Client: The target is an SRPBCC domain-containing protein from Arenimonas, possibly just one domain of it: MAIAPDLIATPGVVDLSFRRLLPAPRARVWAAWTEAARFAQWFGPHGSRVDPCEVDARVGGRLFFCHRHLDYPDVWVLGEYTEVVPMERLVFTVGFADPDGQPRPRDNFAAQSRIEVVLSDHAAGTEMRIRHTGLSSDQGESIGWRQSLERLESLFRTDPA

The starting minibinder is: MSITDEELDELIAAYASGQIDIVELFSVLAAGIEFTPEQKERLIRAVKESGGLNQILINYVELRELKKLMTPENRELHDEIVRNAFA

Structure prediction before any mutation:
Amino acid sequence: MAIAPDLIATPGVVDLSFRRLLPAPRARVWAAWTEAARFAQWFGPHGSRVDPCEVDARVGGRLFFCHRHLDYPDVWVLGEYTEVVPMERLVFTVGFADPDGQPRPRDNFAAQSRIEVVLSDHAAGTEMRIRHTGLSSDQGESIGWRQSLERLESLFRTDPA
Amino acid sequence: MSITDEELDELIAAYASGQIDIVELFSVLAAGIEFTPEQKERLIRAVKESGGLNQILINYVELRELKKLMTPENRELHDEIVRNAFA
Repeated sequence: MAIAPDLIATPGVVDLSFRRLLPAPRARVWAAWTEAARFAQWFGPHGSRVDPCEVDARVGGRLFFCHRHLDYPDVWVLGEYTEVVPMERLVFTVGFADPDGQPRPRDNFAAQSRIEVVLSDHAAGTEMRIRHTGLSSDQGESIGWRQSLERLESLFRTDPA
Repeated sequence: MSITDEELDELIAAYASGQIDIVELFSVLAAGIEFTPEQKERLIRAVKESGGLNQILINYVELRELKKLMTPENRELHDEIVRNAFA
């Protein structure tokens, strides 16, 4: 199990960054991250479903959901929001969990990692920047993000406003 | 059809280094390669230790299709690899 004190960098930590221009106002992009029903529509690799999904997007609030994959095992995720600046900045932790909502650290993965989302206005709609830090390695995480972001972009193409 | 220990070493090293991904690795199972019990254990461990959980998740649609092409023994190996990666 990894221990990650505030003052010490964890060796082997990987940072991933993404930038997207979304044809939607910041309020809609914000809702896609912070409303459980919307978050569940896009978060995860192609073909997967998010069910159940609990999102309490306030500092100290809980993020808890399950990725479901036909004929493959469920993956439960537990997180906590640490910064919430409406329509501007969202920071939360994520880690593996049991179905009962208890942390379930796994060998070869950090016990938790951190996701930072920053939204700003852009002539084309919203500029979204994501940083995912505290990962032990990139063994598919960047590909998984690209798949999720394709799903998110698809939501705005089929329901612009 | 079997695989030598040296060939398996090369396959595992290519997977662990990212030269091949989990779909390419499982294609070997779909090609009908037979593995000894010790070779199966090495594959199970290699996938678990080298990001197997995430790679399986991002590719599961393709892996489901590959599994249909496997022998019964290699389907069982596939399931054991998955089970251990998610353990």

Consultant: Every structure and binding effect discussed here is a computed prediction, with no measurement behind it.

Client: The first step changes the binder's L to F at position 53, in helix 4, where leucine rests against the target's F96, R106 and F109. What happens?

Consultant: The change is predicted to be harmless, without a gain, so the starting design remains the current lead. Phenylalanine keeps those neighbors and adds target V75, but binder Y60 rearranges its hydrogen bonds and binder R64 loses its salt bridge to target D71. These effects may cancel.

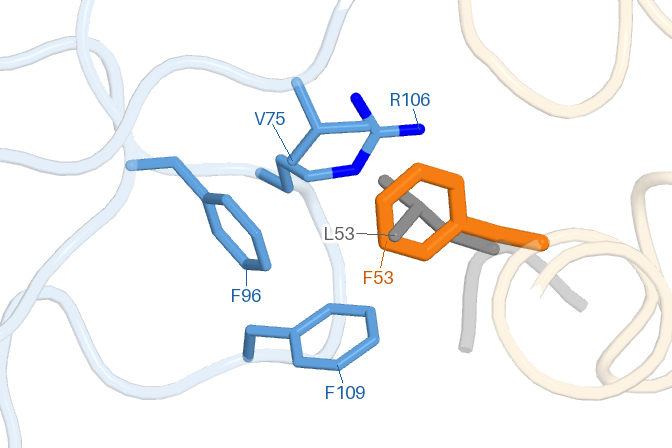
L to F at position 53 among target V75, F96, R106 and F109, with the old side chain gray, the new one orange and target residues blue. These views use one predicted model apiece and draw its polar contacts as dashes; a bond that most other predictions lack is treated as absent in the text.

Client: What about N to L at position 54? Asparagine lies against target F109 and hydrogen-bonds to E141.

Consultant: That is predicted to strengthen binding, and it enters the current lead. Leucine gives up the hydrogen bond and settles against target F109, G140 and E141. Covering the aromatic ring with a nonpolar side chain is probably worth more than that bond.

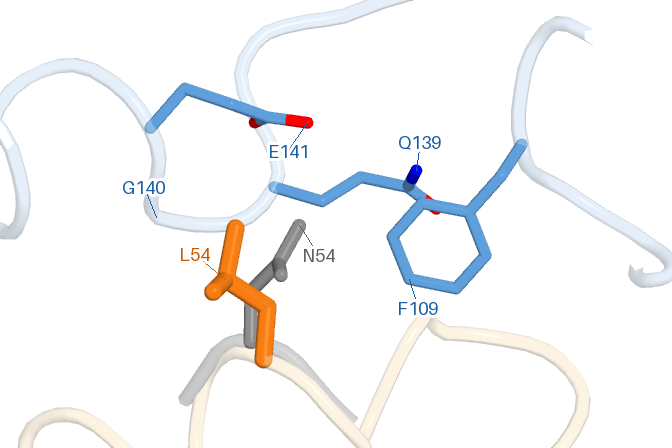
N to L at position 54, with target F109, Q139, G140 and E141.

Client: Next is I to V at position 58. Isoleucine touches target G140 and I143, with a backbone hydrogen bond to Q147.

Consultant: Predicted binding is about the same, and isoleucine stays. Valine preserves all these contacts, so the extra carbon apparently contributes little.

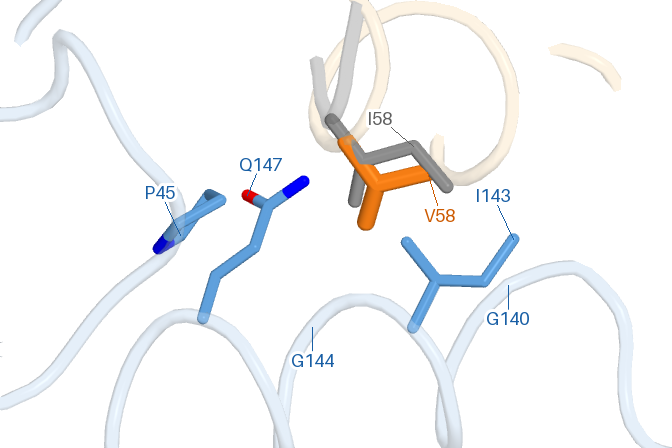
I to V at position 58, with target P45, G140, I143, G144 and Q147.

Client: In helix 5, valine sits against target Y72 and P73. How does V to N at position 82 fare?

Consultant: It is predicted to destabilize the complex greatly and is dropped. Asparagine retains Y72 but loses P73, and the binder's R64 salt bridge disappears, although binder A87 gains a backbone hydrogen bond to target R106. A polar amide is probably a poor cover for the tyrosine and proline rings.

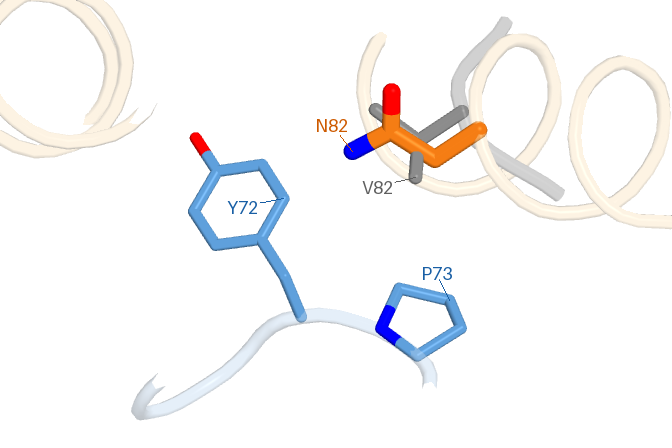
V to N at position 82, with target Y72 and P73.

Client: Now two changes in helix 4: L to M at position 57 and V to L at position 61. L57 contacts target H69 and V75, while V61 only grazes H46.

Consultant: Together they are predicted to stabilize the complex, and both join the current lead. Methionine extends to target P45 and H67 while keeping the old contacts, and binder I58 picks up target G144. L61 merely brushes H46 and G47. Methionine's reach is a plausible explanation, but this step cannot separate the two changes.

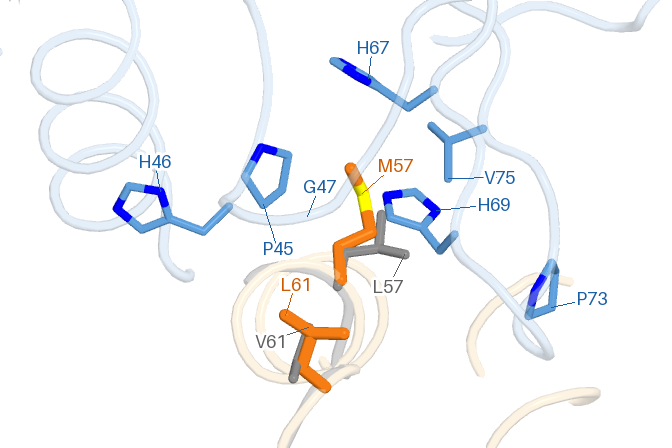
L to M at position 57 and V to L at position 61, with target P45, H46, G47, H67, H69, P73 and V75.

Client: And L to Y at position 54, where leucine now lies against target F109 and E141?

Consultant: Tyrosine is predicted to weaken binding, so leucine stays. The ring touches target F109, G140 and E141, but binder I58 loses target G144 and binder R64 fits less closely against D71. The added bulk may nudge the helix out of place.

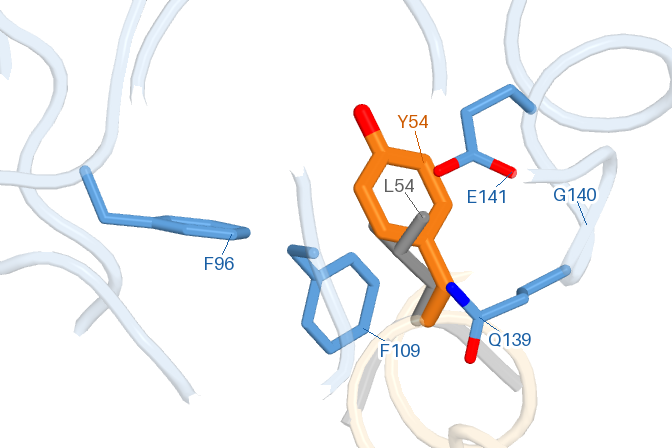
L to Y at position 54, with target F96, F109, Q139, G140 and E141.

Client: Suppose we pair L to A at position 53 with R to K at position 64. L53 meets target F96, R106 and F109. R64 lies along L70, D71 and Y72, with a salt bridge to D71 and a backbone hydrogen bond to Y72.

Consultant: The pair is predicted to be very harmful and is discarded. Alanine makes no lasting target contact. Lysine keeps the salt bridge and its interactions with Y72, but lies less closely along L70 and D71. I suspect the uncovered hydrophobic patch at 53, though neither change is isolated.

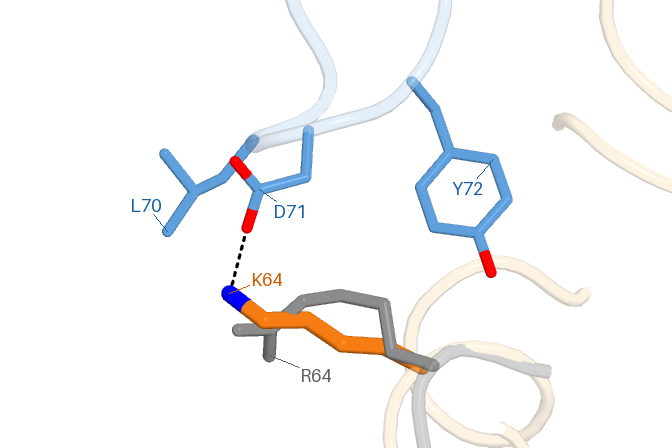
R to K at position 64, with target L70, D71 and Y72.

Client: What of G to A at position 51 with R to Q at position 64? The glycine, in a binder loop, skims target F109 and Q139, and arginine has the contacts just described.

Consultant: The combination is predicted to leave binding about level, so the current lead stands. Alanine nestles against target N108, F109 and Q139, while glutamine forms no salt bridge and only faintly touches its neighbors. Binder L61 draws closer to target H46 and G47, and binder K48 loses a backbone hydrogen bond to N108. Either the salt bridge is dispensable or other contacts compensate.

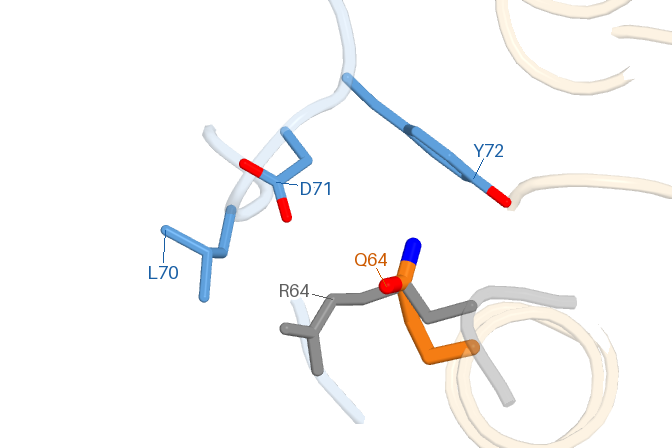
R to Q at position 64, with target L70, D71 and Y72.

Client: Then F to H at position 86, in helix 5? Phenylalanine covers target P73 and V75 and has a backbone hydrogen bond to R106.

Consultant: The prediction is a less stable complex, and phenylalanine stays. Histidine keeps P73 and R106 and adds a backbone hydrogen bond to target R104, but loses V75. A smaller, more polar ring probably shields this nonpolar surface less well.

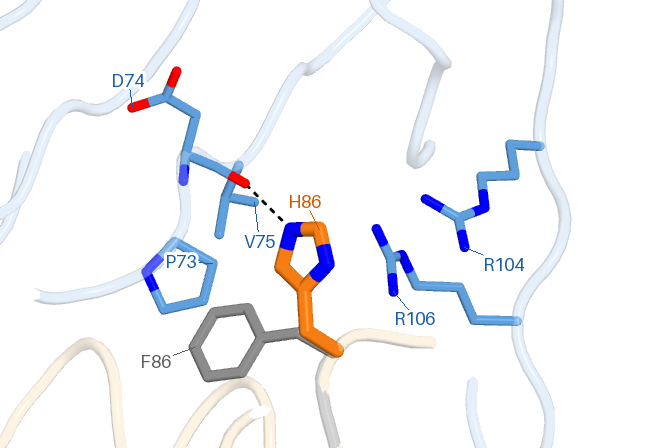
F to H at position 86, with target P73, D74, V75, R104 and R106.

Client: How about I to N at position 58 with F to W at position 86? I58 touches target G140, I143 and G144, and F86 is as before.

Consultant: These are predicted to be harmless overall but no improvement, so neither is kept. Asparagine holds on to I143, loses G144 and hydrogen-bonds to the G140 backbone. Tryptophan still covers P73 and V75, adding hydrogen bonds involving target P73, D74 and R104. A large aromatic seems acceptable at 86, though one change could be masking the other.

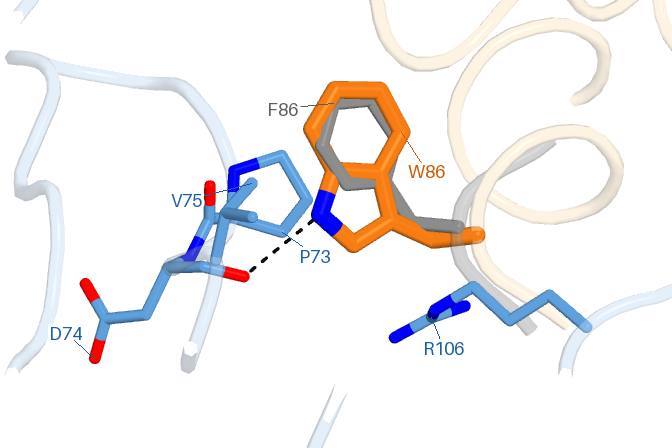
F to W at position 86, with target P73, D74, V75 and R106.

Client: Methionine contacts target P45, H67, H69 and V75. What follows from M to Q at position 57?

Consultant: Glutamine is predicted to be helpful and becomes part of the current lead. It keeps P45, H69 and V75 and forms a hydrogen bond to H69. It loses H67, and binder I58 slips off target G144. A similarly slender chain with a polar tip likely suits the histidine better.

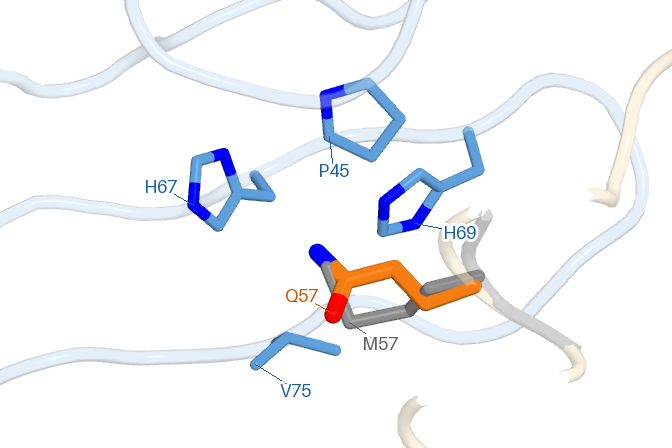
M to Q at position 57, with target P45, H67, H69 and V75.

Client: What does G to A at position 51 do alone? Glycine is in slight contact with target N108, F109 and Q139.

Consultant: It has no clear effect on predicted binding, and glycine remains. The methyl group meets F109 and Q139, apparently for little return. That also makes alanine less likely to have hidden a large cost from losing R64 earlier.

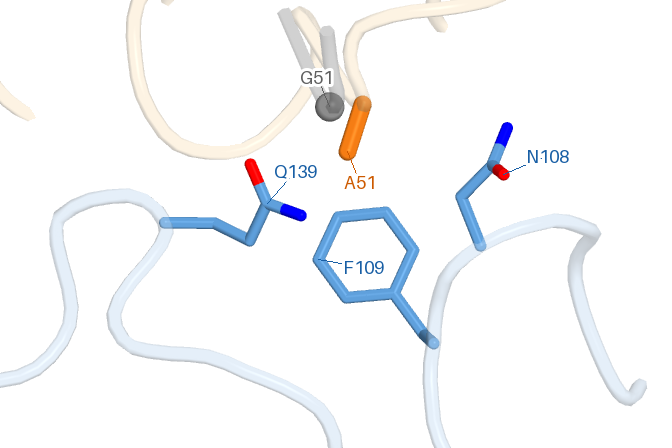
G to A at position 51, with target N108, F109 and Q139.

Client: Consider L to E at position 61 with L to F at position 63. L61 brushes target H46 and G47, and L63 just reaches Y72.

Consultant: Binding is predicted to weaken, so both leucines stay. Phenylalanine makes fuller contact with Y72, while glutamate remains at the fringe of H46 and G47. The contacts don't explain the loss, and either change could be responsible.

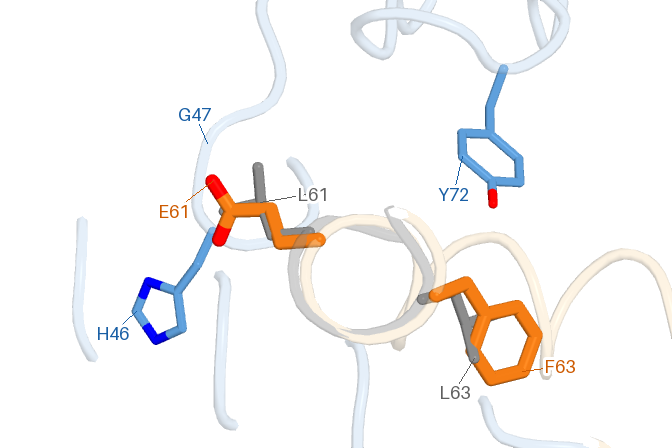
L to E at position 61 and L to F at position 63, with target H46, G47 and Y72.

Client: And L to E at position 63, starting from that same light touch on target Y72?

Consultant: This is predicted to destabilize the complex severely and is not kept. Glutamate hydrogen-bonds to Y72, but binder Y60 trades its hydrogen bonds to the target's G47 and S48 backbone for one to L70, and binder Q57 loses P45. Leucine may help seat the helix, or a negative charge may be unwelcome near target D71.

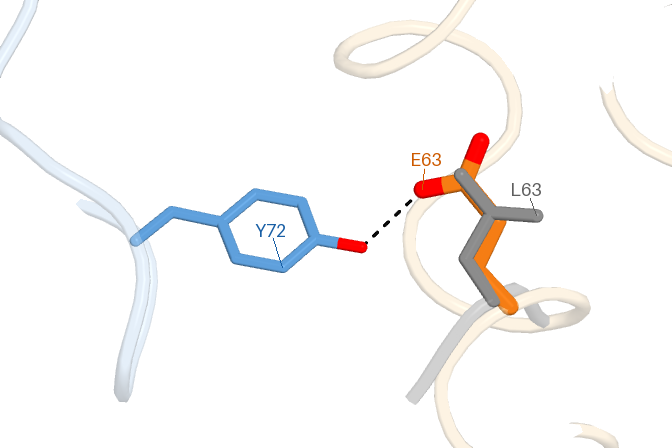
L to E at position 63, with target Y72.

Client: What about Q to F at position 57? Glutamine touches target P45, H69 and V75 and hydrogen-bonds to H69.

Consultant: Phenylalanine is predicted to weaken binding sharply, so glutamine stays. The ring contacts the same target residues as methionine did, and like methionine makes no hydrogen bond. Since that earlier design fared well, the likely problem is the ring's rigid bulk.

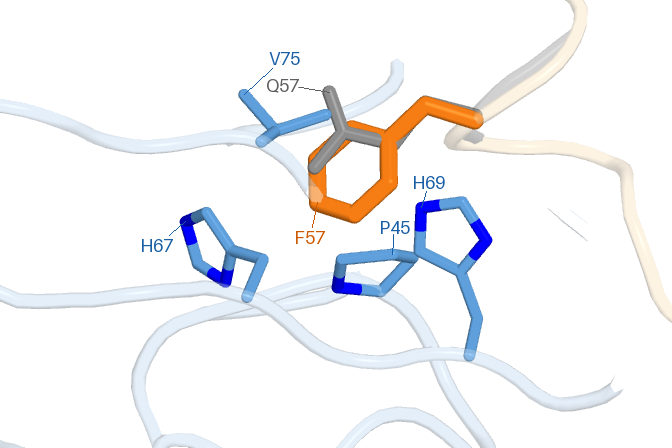
Q to F at position 57, with target P45, H67, H69 and V75.

Client: And L to V at position 61, where leucine grazes target H46 and G47?

Consultant: Restoring valine is predicted to be harmless, with no benefit, and the current lead keeps leucine. Valine touches the same residues just as lightly. This suggests that position 57 drove the earlier joint gain.

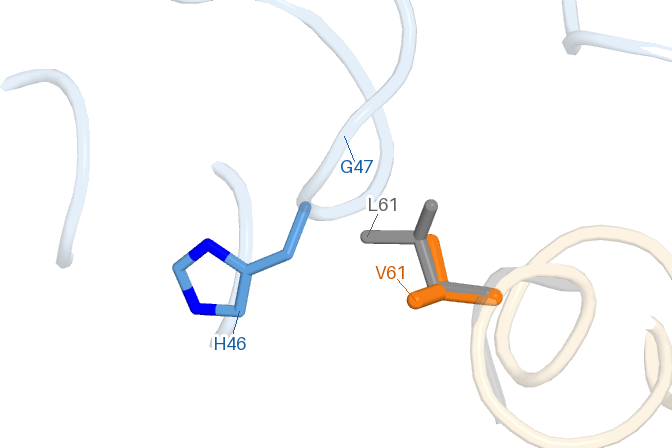
L to V at position 61, with target H46 and G47.

Client: Which design comes out best, and what does this target want?

Consultant: The best carries N to L at position 54, L to Q at position 57 and V to L at position 61. It is predicted to bind far more strongly than the start, with a confidently modelled interface: MSITDEELDELIAAYASGQIDIVELFSVLAAGIEFTPEQKERLIRAVKESGGLLQIQINYLELRELKKLMTPENRELHDEIVRNAFA

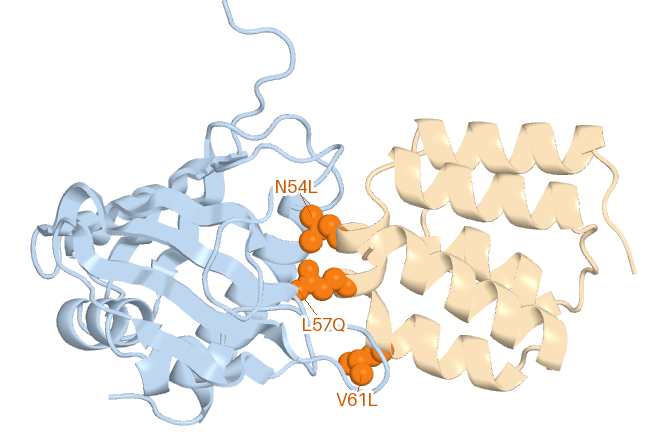
The whole final complex, with the target pale blue, the binder pale orange and side chains that differ from the start as orange spheres.

Consultant: The predictions favor an interface carried by binder helices 4 and 5. Position 53 appears to need a sizeable hydrophobic side chain against target F96 and F109, and 54 does best with leucine. At 57 they favor a slender, flexible chain, especially glutamine bonding to target H69. Valine at 82 and a large aromatic at 86 suit the target's Y72, P73 and V75.

Binder I56, Y60 and H78 also contact target Y72, but are never varied. Positions 51, 58 and 61 tolerate modest substitutions, and the salt bridge from 64 may be optional. The predictions argue against bulky rings at 54 and 57, glutamate at 63, asparagine at 82, histidine at 86 and probably alanine at 53. An added hydrogen bond seems to pay only when the surrounding nonpolar fit largely survives.